# Editing an antibody Fv against a Nitrogeniibacter hemerythrin family protein

The target is a hemerythrin family protein from Nitrogeniibacter, possibly a single domain of it: MDLERSPQDGAPIVWEAGFETGIADMDEQHHILIDTLNEAQAKLRGEVRHEAIDQLLRDLLAYALYHFEAEEAMMQAADYAARQPETADAHVAQHREFAARIVAFRDRFTSTGELDREALLAFLGTWLREHILGIDQALARFIHAHPV

The starting Fv, with heavy chain (HC) and light chain (LC) each numbered sequentially: VH: QVQLTESGPGLVAPSQSLSITCTVSGFSLTDFAVHWVRQPPGKGLEWLVVIWVDGKANYNSALKSRLSISKDNSKSQVFLKMNSLQTDDTAMYYCARDYEFDYWGQGTTLTVSS VL: DIELTQSPATLSVTPGDSVSLSCRASQSAGMTTHWYQQKSHESPRLLIKYKFILVSGIPSRFSGSGSGTDFTLSINSVETEDFGMYFCQQENKNYDTFGGGTKLEIK

A model of the two together, with the target as the first chain:
Amino acid sequence: MDLERSPQDGAPIVWEAGFETGIADMDEQHHILIDTLNEAQAKLRGEVRHEAIDQLLRDLLAYALYHFEAEEAMMQAADYAARQPETADAHVAQHREFAARIVAFRDRFTSTGELDREALLAFLGTWLREHILGIDQALARFIHAHPV
Amino acid sequence: QVQLTESGPGLVAPSQSLSITCTVSGFSLTDFAVHWVRQPPGKGLEWLVVIWVDGKANYNSALKSRLSISKDNSKSQVFLKMNSLQTDDTAMYYCARDYEFDYWGQGTTLTVSS
Amino acid sequence: DIELTQSPATLSVTPGDSVSLSCRASQSAGMTTHWYQQKSHESPRLLIKYKFILVSGIPSRFSGSGSGTDFTLSINSVETEDFGMYFCQQENKNYDTFGGGTKLEIK
Repeated sequence: MDLERSPQDGAPIVWEAGFETGIADMDEQHHILIDTLNEAQAKLRGEVRHEAIDQLLRDLLAYALYHFEAEEAMMQAADYAARQPETADAHVAQHREFAARIVAFRDRFTSTGELDREALLAFLGTWLREHILGIDQALARFIHAHPV
Repeated sequence: QVQLTESGPGLVAPSQSLSITCTVSGFSLTDFAVHWVRQPPGKGLEWLVVIWVDGKANYNSALKSRLSISKDNSKSQVFLKMNSLQTDDTAMYYCARDYEFDYWGQGTTLTVSS
Repeated sequence: DIELTQSPATLSVTPGDSVSLSCRASQSAGMTTHWYQQKSHESPRLLIKYKFILVSGIPSRFSGSGSGTDFTLSINSVETEDFGMYFCQQENKNYDTFGGGTKLEIK
């Protein structure tokens, strides 16, 4: 039974057991990030003012950058870059790609007045799910195996 | 083309008030907030105030008692007033468009001198 | 309130050198960091937004990095047009703060 919900239809992301990393702060911040994304999806389906769209993207980006900084601090505390250099580099690259894509959506919106809402929401949902289920789990497994 | 232009009195005596205007074009004040930032000669940048699209404002806490900001959306103008001027208020005054300050005006010089 | 300390205050280099300019925040509070260049008699110009995102039209020799309270602007192979002042800025929902600046000058 393969019933994973696709966020491309704008449906809310529902917390799954597979999202659990077992690291309390990471799991808490993932809940907040998912809630923030779900709020963005709900707002973008309605009629919203130019300022409201810009503020929504700003708030999403601010929290995401805060969360990524917390994960990168965990990586530093675990000496992850020295012990898993390729995986550590890939992890940071995913963080930077997310931020760059949100900024690109915002820059296009501020210059043209238009936002491809479906493309944005599909990107956010796909990226977040893949990041949490993939490279965040790898970091969490490493931390559990090498307690500091 | 996004443009901001400051205009002001240039020279003002101590204890008087400053009134300076930022005129914007290429964007609407109903879509973007505007900031004021100053730079004393040979020194760094100091953020003063933002006026949001709804007309509310956030002020630098050290200067809040002397600053007020308002705007006229239909004229594309933002107005900064600063009271009780002192010689250390001598600076270049810039307006800039919100968030990343992606666009700045050319600035207007204020000299506070007797 | 957050204080930003930029160092060094002045950096004297020869064109072709690679340099790093430091910005340190007094606390880490979920602030976002931006970098500006200001040439003599000009308004500031945005170079880097959100720590590491290069603004369109800015040369690729500029880059940004950092985490926590420590942020860096790097210029790979300084060119003569790069001399001037560099400011970091941190923002949140309520206020903005600028650093005191670093002057990049020819040795």

Nothing here has been measured: every structure and every effect on binding is a computed prediction.

## Round 1: HC D31S

HC D31S is predicted to be a large step back from the incumbent, at this point the starting design. HC Asp31, in CDR-H1, lies against target His50. With serine there, no reliable bound arrangement emerges. Serine is shorter and uncharged, so the histidine may need the reach of aspartate, its charge, or both.

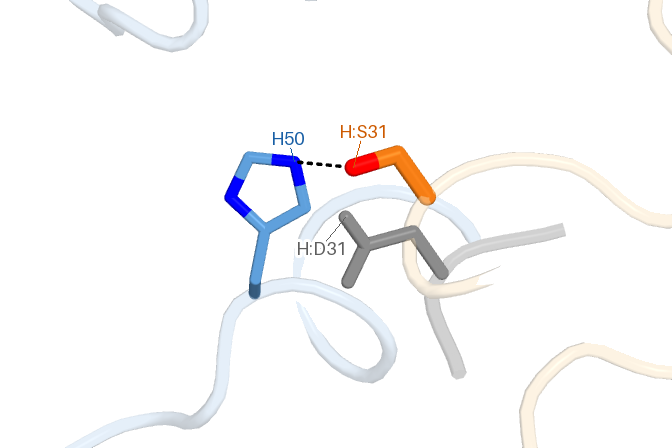
HC D31S beside target His50, with the old side chain in gray, the new one in orange and target residues in blue. Throughout, dashed lines are the polar contacts of just the one model drawn; the text follows the consensus of the predictions, so the two can differ.

## Round 2: LC I53K

With LC I53K, the modelled binder falls far short of the incumbent. LC Ile53, in CDR-L2, rests on target Ala99 and Val103, a small nonpolar patch on a helix. The lysine variant cannot be placed on the target with confidence. I suspect the patch is a poor home for a charged amine, which has to shed water and gets no partner from alanine or valine.

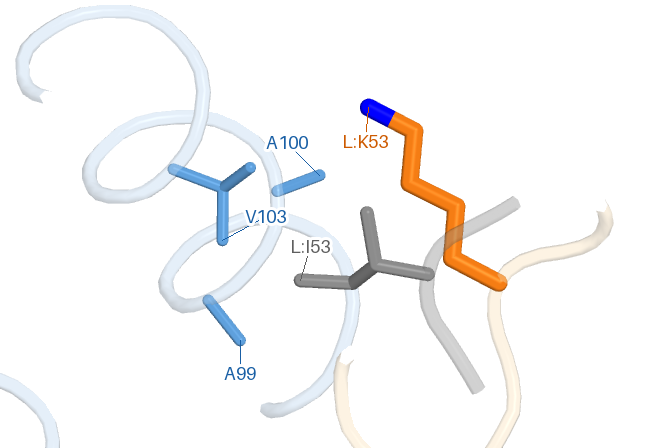
LC I53K with target Ala99, Ala100 and Val103.

## Round 3: HC E100Q

Predicted binding after HC E100Q is much weaker than the incumbent's. HC Glu100, in CDR-H3, forms a salt bridge with target Arg106, and the glutamine variant has no dependable binding mode. Glutamine keeps nearly the same shape and can still hydrogen bond, so the negative charge is very likely what matters.

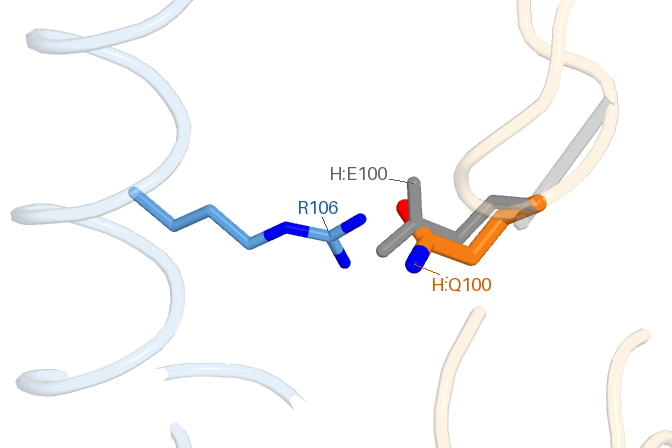
HC E100Q and target Arg106, with the variant laid onto the earlier design's pose.

## Round 4: HC Y99Q and LC Y50M/N92W

My read on HC Y99Q with LC Y50M/N92W is a large expected loss of affinity. In the incumbent, HC Tyr99 of CDR-H3 lies against target Asp54, Arg58 and Arg106. LC Tyr50 of CDR-L2 covers target Leu61, Leu65 and Val103 and hydrogen bonds to Arg106, while LC Asn92 of CDR-L3 makes no persistent contact.

The variant's position on the target is uncertain. Removing both aromatic rings plausibly strips away much of the packing, but the three edits cannot be judged separately.

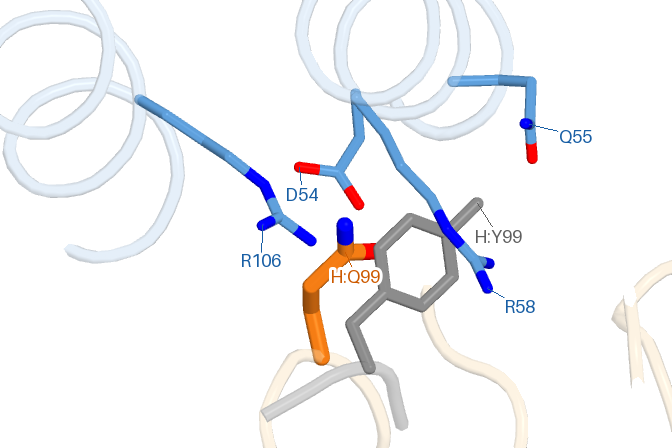
HC Y99Q with target Asp54, Gln55, Arg58 and Arg106, the variant superimposed on the earlier design's pose.

## Round 5: LC K51T/F52N/E91M

The computed outcome of LC K51T/F52N/E91M is a steep drop in target engagement. LC Phe52, in CDR-L2, sits against target Leu65, Arg96 and Ala99. Its neighbor LC Lys51 only grazes target Glu69, and LC Glu91, in CDR-L3, only grazes target Arg58.

No convincing complex forms with the variant. Trading the well-packed ring for a small polar amide is the obvious suspect, though losing the acid near Arg58 could also contribute.

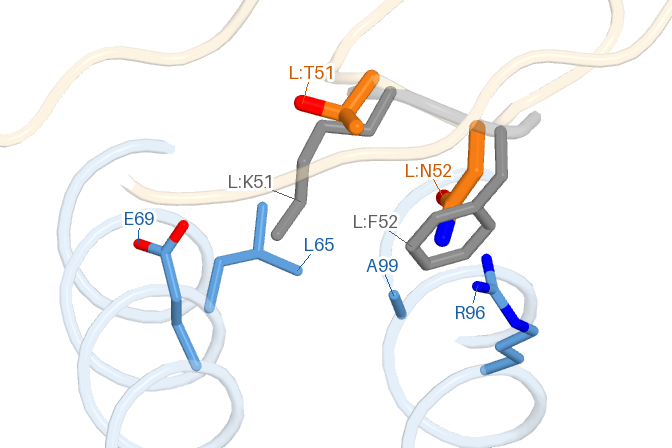
LC K51T/F52N with target Leu65, Glu69, Arg96 and Ala99, the variant overlaid on the earlier design's pose.

## Round 6: LC K51A/E91D

LC K51A/E91D registers as a large predicted improvement on the incumbent. LC Ala51 gives up the lysine's glancing contact with target Glu69. LC Asp91 forms a salt bridge with target Arg58, which the longer glutamate had only brushed.

The surrounding contacts shift as well. HC Asp98 now pairs with target Arg106, HC Glu100 gains a bridge to target Arg58, and LC Met31 settles on target Leu65. In exchange, LC Tyr50 loses its hydrogen bond to Arg106, LC Phe52 leaves Leu65, and LC Ile53 leaves target Ala99. I infer that the binder seats itself with its acids better matched to the arginines, although neither edit is tested alone. Both are carried forward.

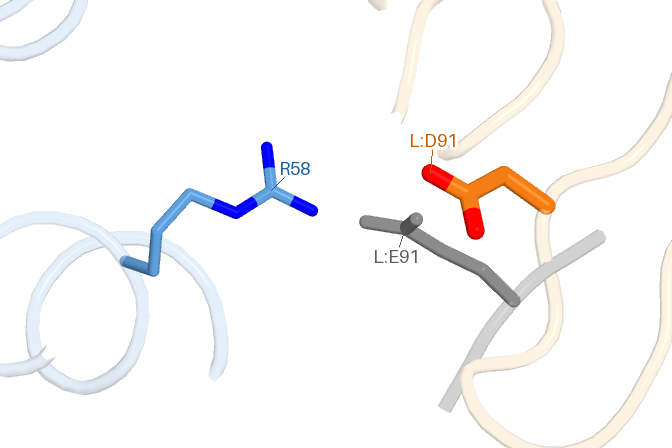
LC E91D with target Arg58.

## Round 7: LC M31W/F52W

Modelled with LC M31W/F52W, the binder does far worse than the new incumbent. LC Met31, in CDR-L1, touches target Leu65 and Arg96, and LC Phe52 touches Arg96 and Ala99. With tryptophan at both positions, the complex is poorly defined. Since the two residues share Arg96, a pair of bulky indoles may crowd the same patch, but either edit alone could be responsible.

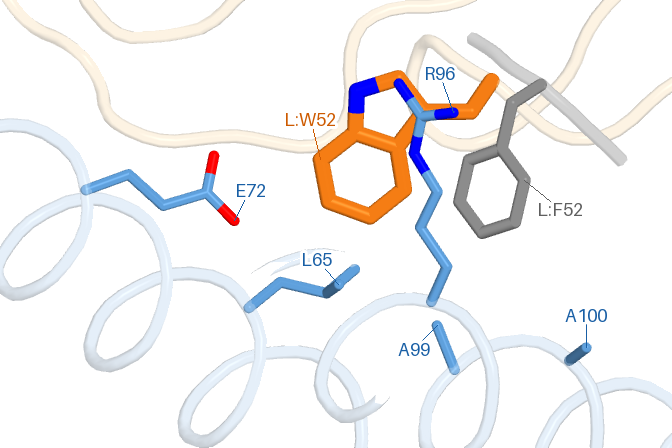
LC F52W with target Leu65, Glu72, Arg96, Ala99 and Ala100.

## Round 8: LC F52S

After LC F52S, computed binding is much poorer than the incumbent's. The phenylalanine's contacts with target Arg96 and Ala99 give way to an unsettled complex. This single edit shows that LC position 52 matters in its own right. A flat ring can lie along an arginine side chain and cover an alanine methyl, and serine is presumably too small and polar to do either.

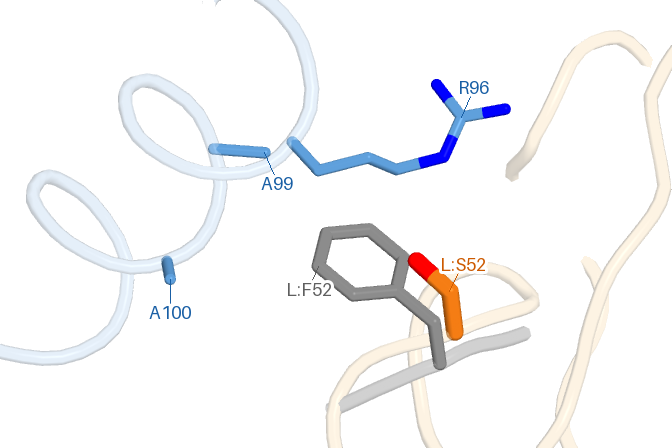
LC F52S with target Arg96, Ala99 and Ala100.

## Round 9: HC A33L and LC M31F/T33V

I read HC A33L with LC M31F/T33V as a probable gain in predicted affinity. LC Phe31 keeps the methionine's contacts with target Leu65 and Arg96 and extends to Glu69. Position 33, in CDR-H1 and CDR-L1 alike, makes no lasting contact with the target before or after.

The broader, stiffer ring is the most visible explanation, but the larger or less polar side chains at HC 33 and LC 33 could help by supporting their loops. All three edits enter the incumbent.

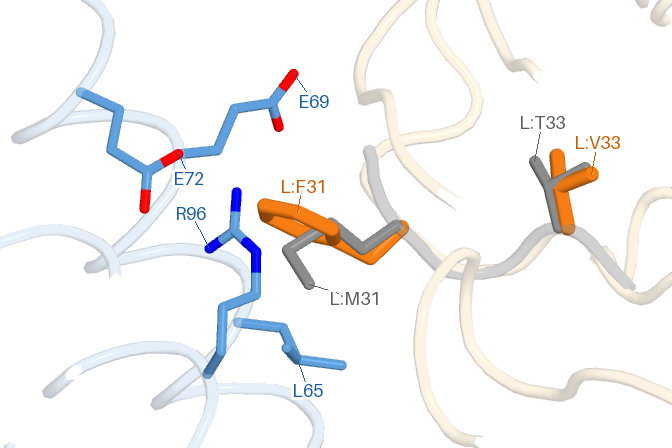
LC M31F/T33V with target Leu65, Glu69, Glu72 and Arg96.

## Round 10: LC Y50K/F52L/I53L

For LC Y50K/F52L/I53L, the predicted outcome is a severe loss against the incumbent. Before the edits, LC Tyr50 hydrogen bonds to target Arg58 and covers Leu61, Leu65 and Val103. LC Phe52 contacts target Leu65, Arg96 and Ala99, and LC Ile53 contacts Ala99, Ala100 and Val103.

The variant finds no trustworthy placement. Lysine brings a positive charge to a nonpolar surface beside an arginine, and the leucines change the shape of the rest of CDR-L2. Any of these could spoil the fit.

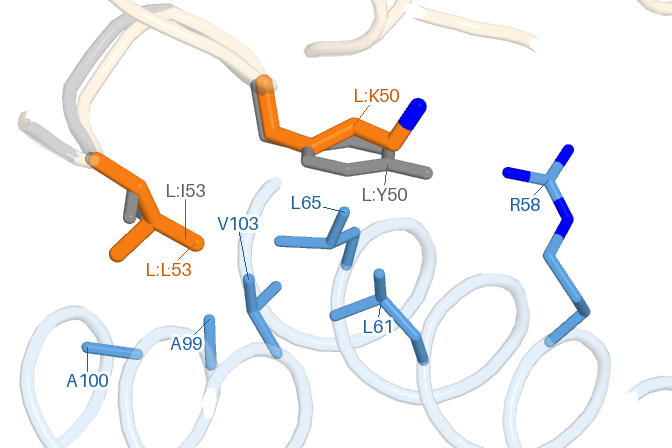
LC Y50K/I53L with target Arg58, Leu61, Leu65, Ala99, Ala100 and Val103, the variant laid onto the earlier design's pose.

## Round 11: HC W52K

HC W52K comes in as a predicted improvement on the incumbent. This CDR-H2 position has no consistent contact with the target as either tryptophan or lysine. Elsewhere, target Arg58 loses both its salt bridge to HC Glu100 and its hydrogen bond to LC Tyr50. The contacts do not explain the gain. The lysine is carried forward.

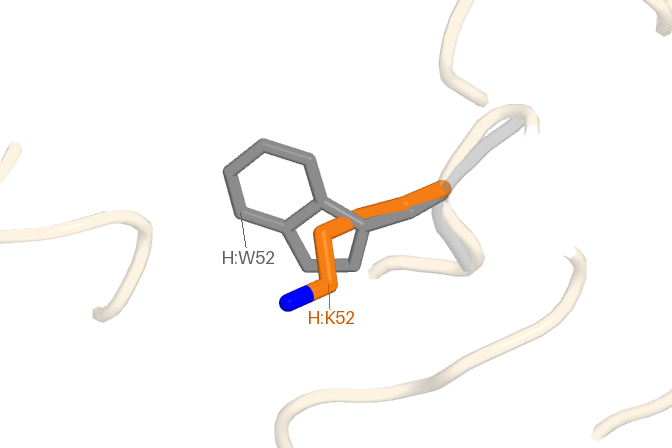
HC W52K, with no target residue close enough to be drawn.

## Round 12: HC F32R/Y99L and LC F31I

Assessed with HC F32R/Y99L and LC F31I, the binder is expected to trail the incumbent by a wide margin. HC Phe32, in CDR-H1, rests on target Thr110, HC Tyr99 on target Arg58, and LC Phe31 on target Leu65, Glu69 and Arg96. With all three rings replaced, there is no credible docked structure. The aliphatic replacements may cover too little surface, and the new arginine may be unwelcome near the target's own, but the blame cannot be divided.

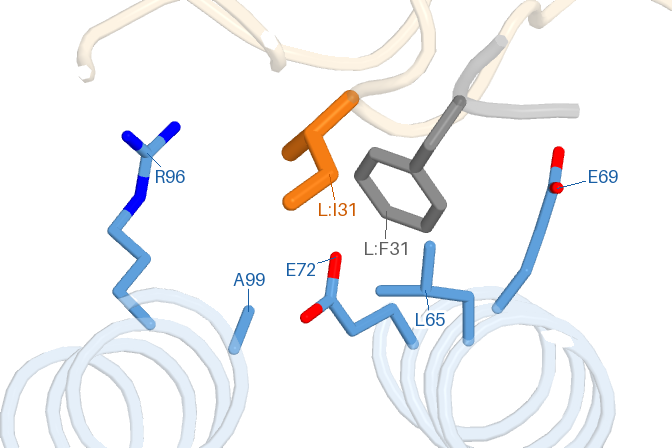
LC F31I with target Leu65, Glu69, Glu72, Arg96 and Ala99.

## Round 13: LC Y50L

Modelled binding after LC Y50L is weaker than the incumbent's. LC Leu50 still touches target Leu61 and Leu65 but loses the tyrosine's contact with Val103. LC Ile53 also slips off target Ala99, while HC Glu100 regains its bridge to target Arg58.

Leucine seems greasy enough to hold part of the patch but too short to span it. The incumbent's tyrosine has no persistent hydrogen bond to the target, so I would attribute the loss to the ring more than to the hydroxyl.

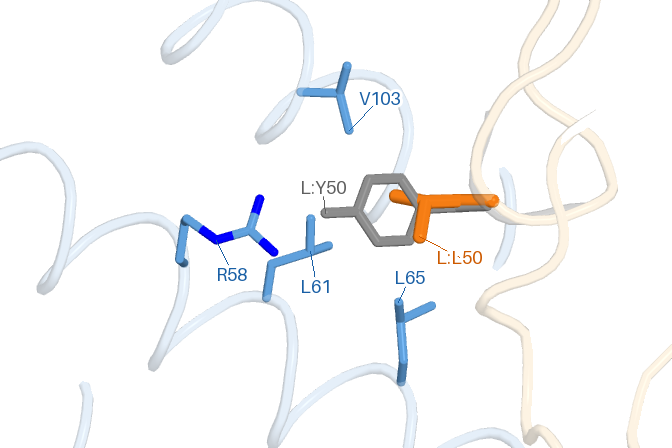
LC Y50L with target Arg58, Leu61, Leu65 and Val103.

## Round 14: HC Y99W and LC F52N

My reading of HC Y99W with LC F52N is a large predicted fall in affinity. HC Trp99 lies against target Arg58, just as the tyrosine does. LC Asn52 keeps contact with target Arg96 but loses Leu65 and Ala99. That lost nonpolar packing is the likelier cause, in line with round 8, although the tryptophan may carry a cost of its own.

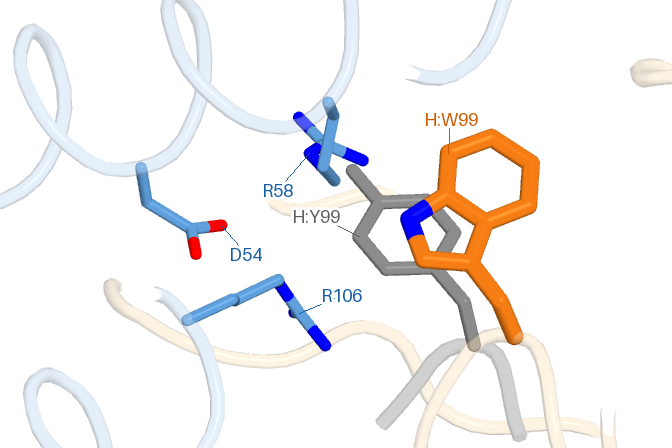
HC Y99W with target Asp54, Arg58 and Arg106.

## The best design

The incumbent from round 11 is the best overall, carrying HC A33L/W52K and LC M31F/T33V/K51A/E91D. It has a confidently modelled interface and is predicted to bind far better than the starting design.

Its sequence is: VH: QVQLTESGPGLVAPSQSLSITCTVSGFSLTDFLVHWVRQPPGKGLEWLVVIKVDGKANYNSALKSRLSISKDNSKSQVFLKMNSLQTDDTAMYYCARDYEFDYWGQGTTLTVSS VL: DIELTQSPATLSVTPGDSVSLSCRASQSAGFTVHWYQQKSHESPRLLIKYAFILVSGIPSRFSGSGSGTDFTLSINSVETEDFGMYFCQQDNKNYDTFGGGTKLEIK

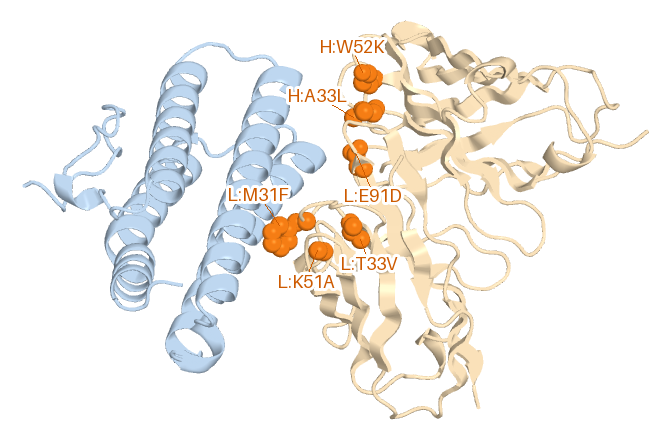
The whole final complex, with the target in pale blue, the binder in pale orange and the side chains that differ from the start as orange spheres.

## What this target wants

The predictions favor aromatic and branched nonpolar side chains across the target's helical patch of Leu61, Leu65, Ala99, Ala100 and Val103, with Arg96 at its edge. LC Tyr50, Phe52 and Ile53 carry this part of the interface, and each has a single edit that lowers predicted binding. Every replacement of LC Phe52 appears in a much poorer design, whether small, aliphatic or larger. LC Phe31 extends the packing to target Glu69, though its benefit is never isolated.

They also favor complementary charge. HC Asp98 and Glu100 pair with target Arg106, where a neutral amide is no substitute for Glu100, and framework LC Lys49 pairs with target Asp107 while resting on Val103. LC Asp91 arrives with the large gain of round 6, but its bridge to target Arg58 is not among the final design's steady contacts. HC Asp31 is preferred to serine against target His50. HC Phe32 on target Thr110 and HC Tyr99 on target Arg58 complete the interface and seem worth keeping, though they are only changed alongside other residues.

On this evidence, avoid putting charged or small polar side chains on the nonpolar patch, shrinking the CDR-L2 rings, or neutralizing HC Asp31 or Glu100. The predicted gains all come from edits at the margins of the interface or away from it, with these central residues left in place.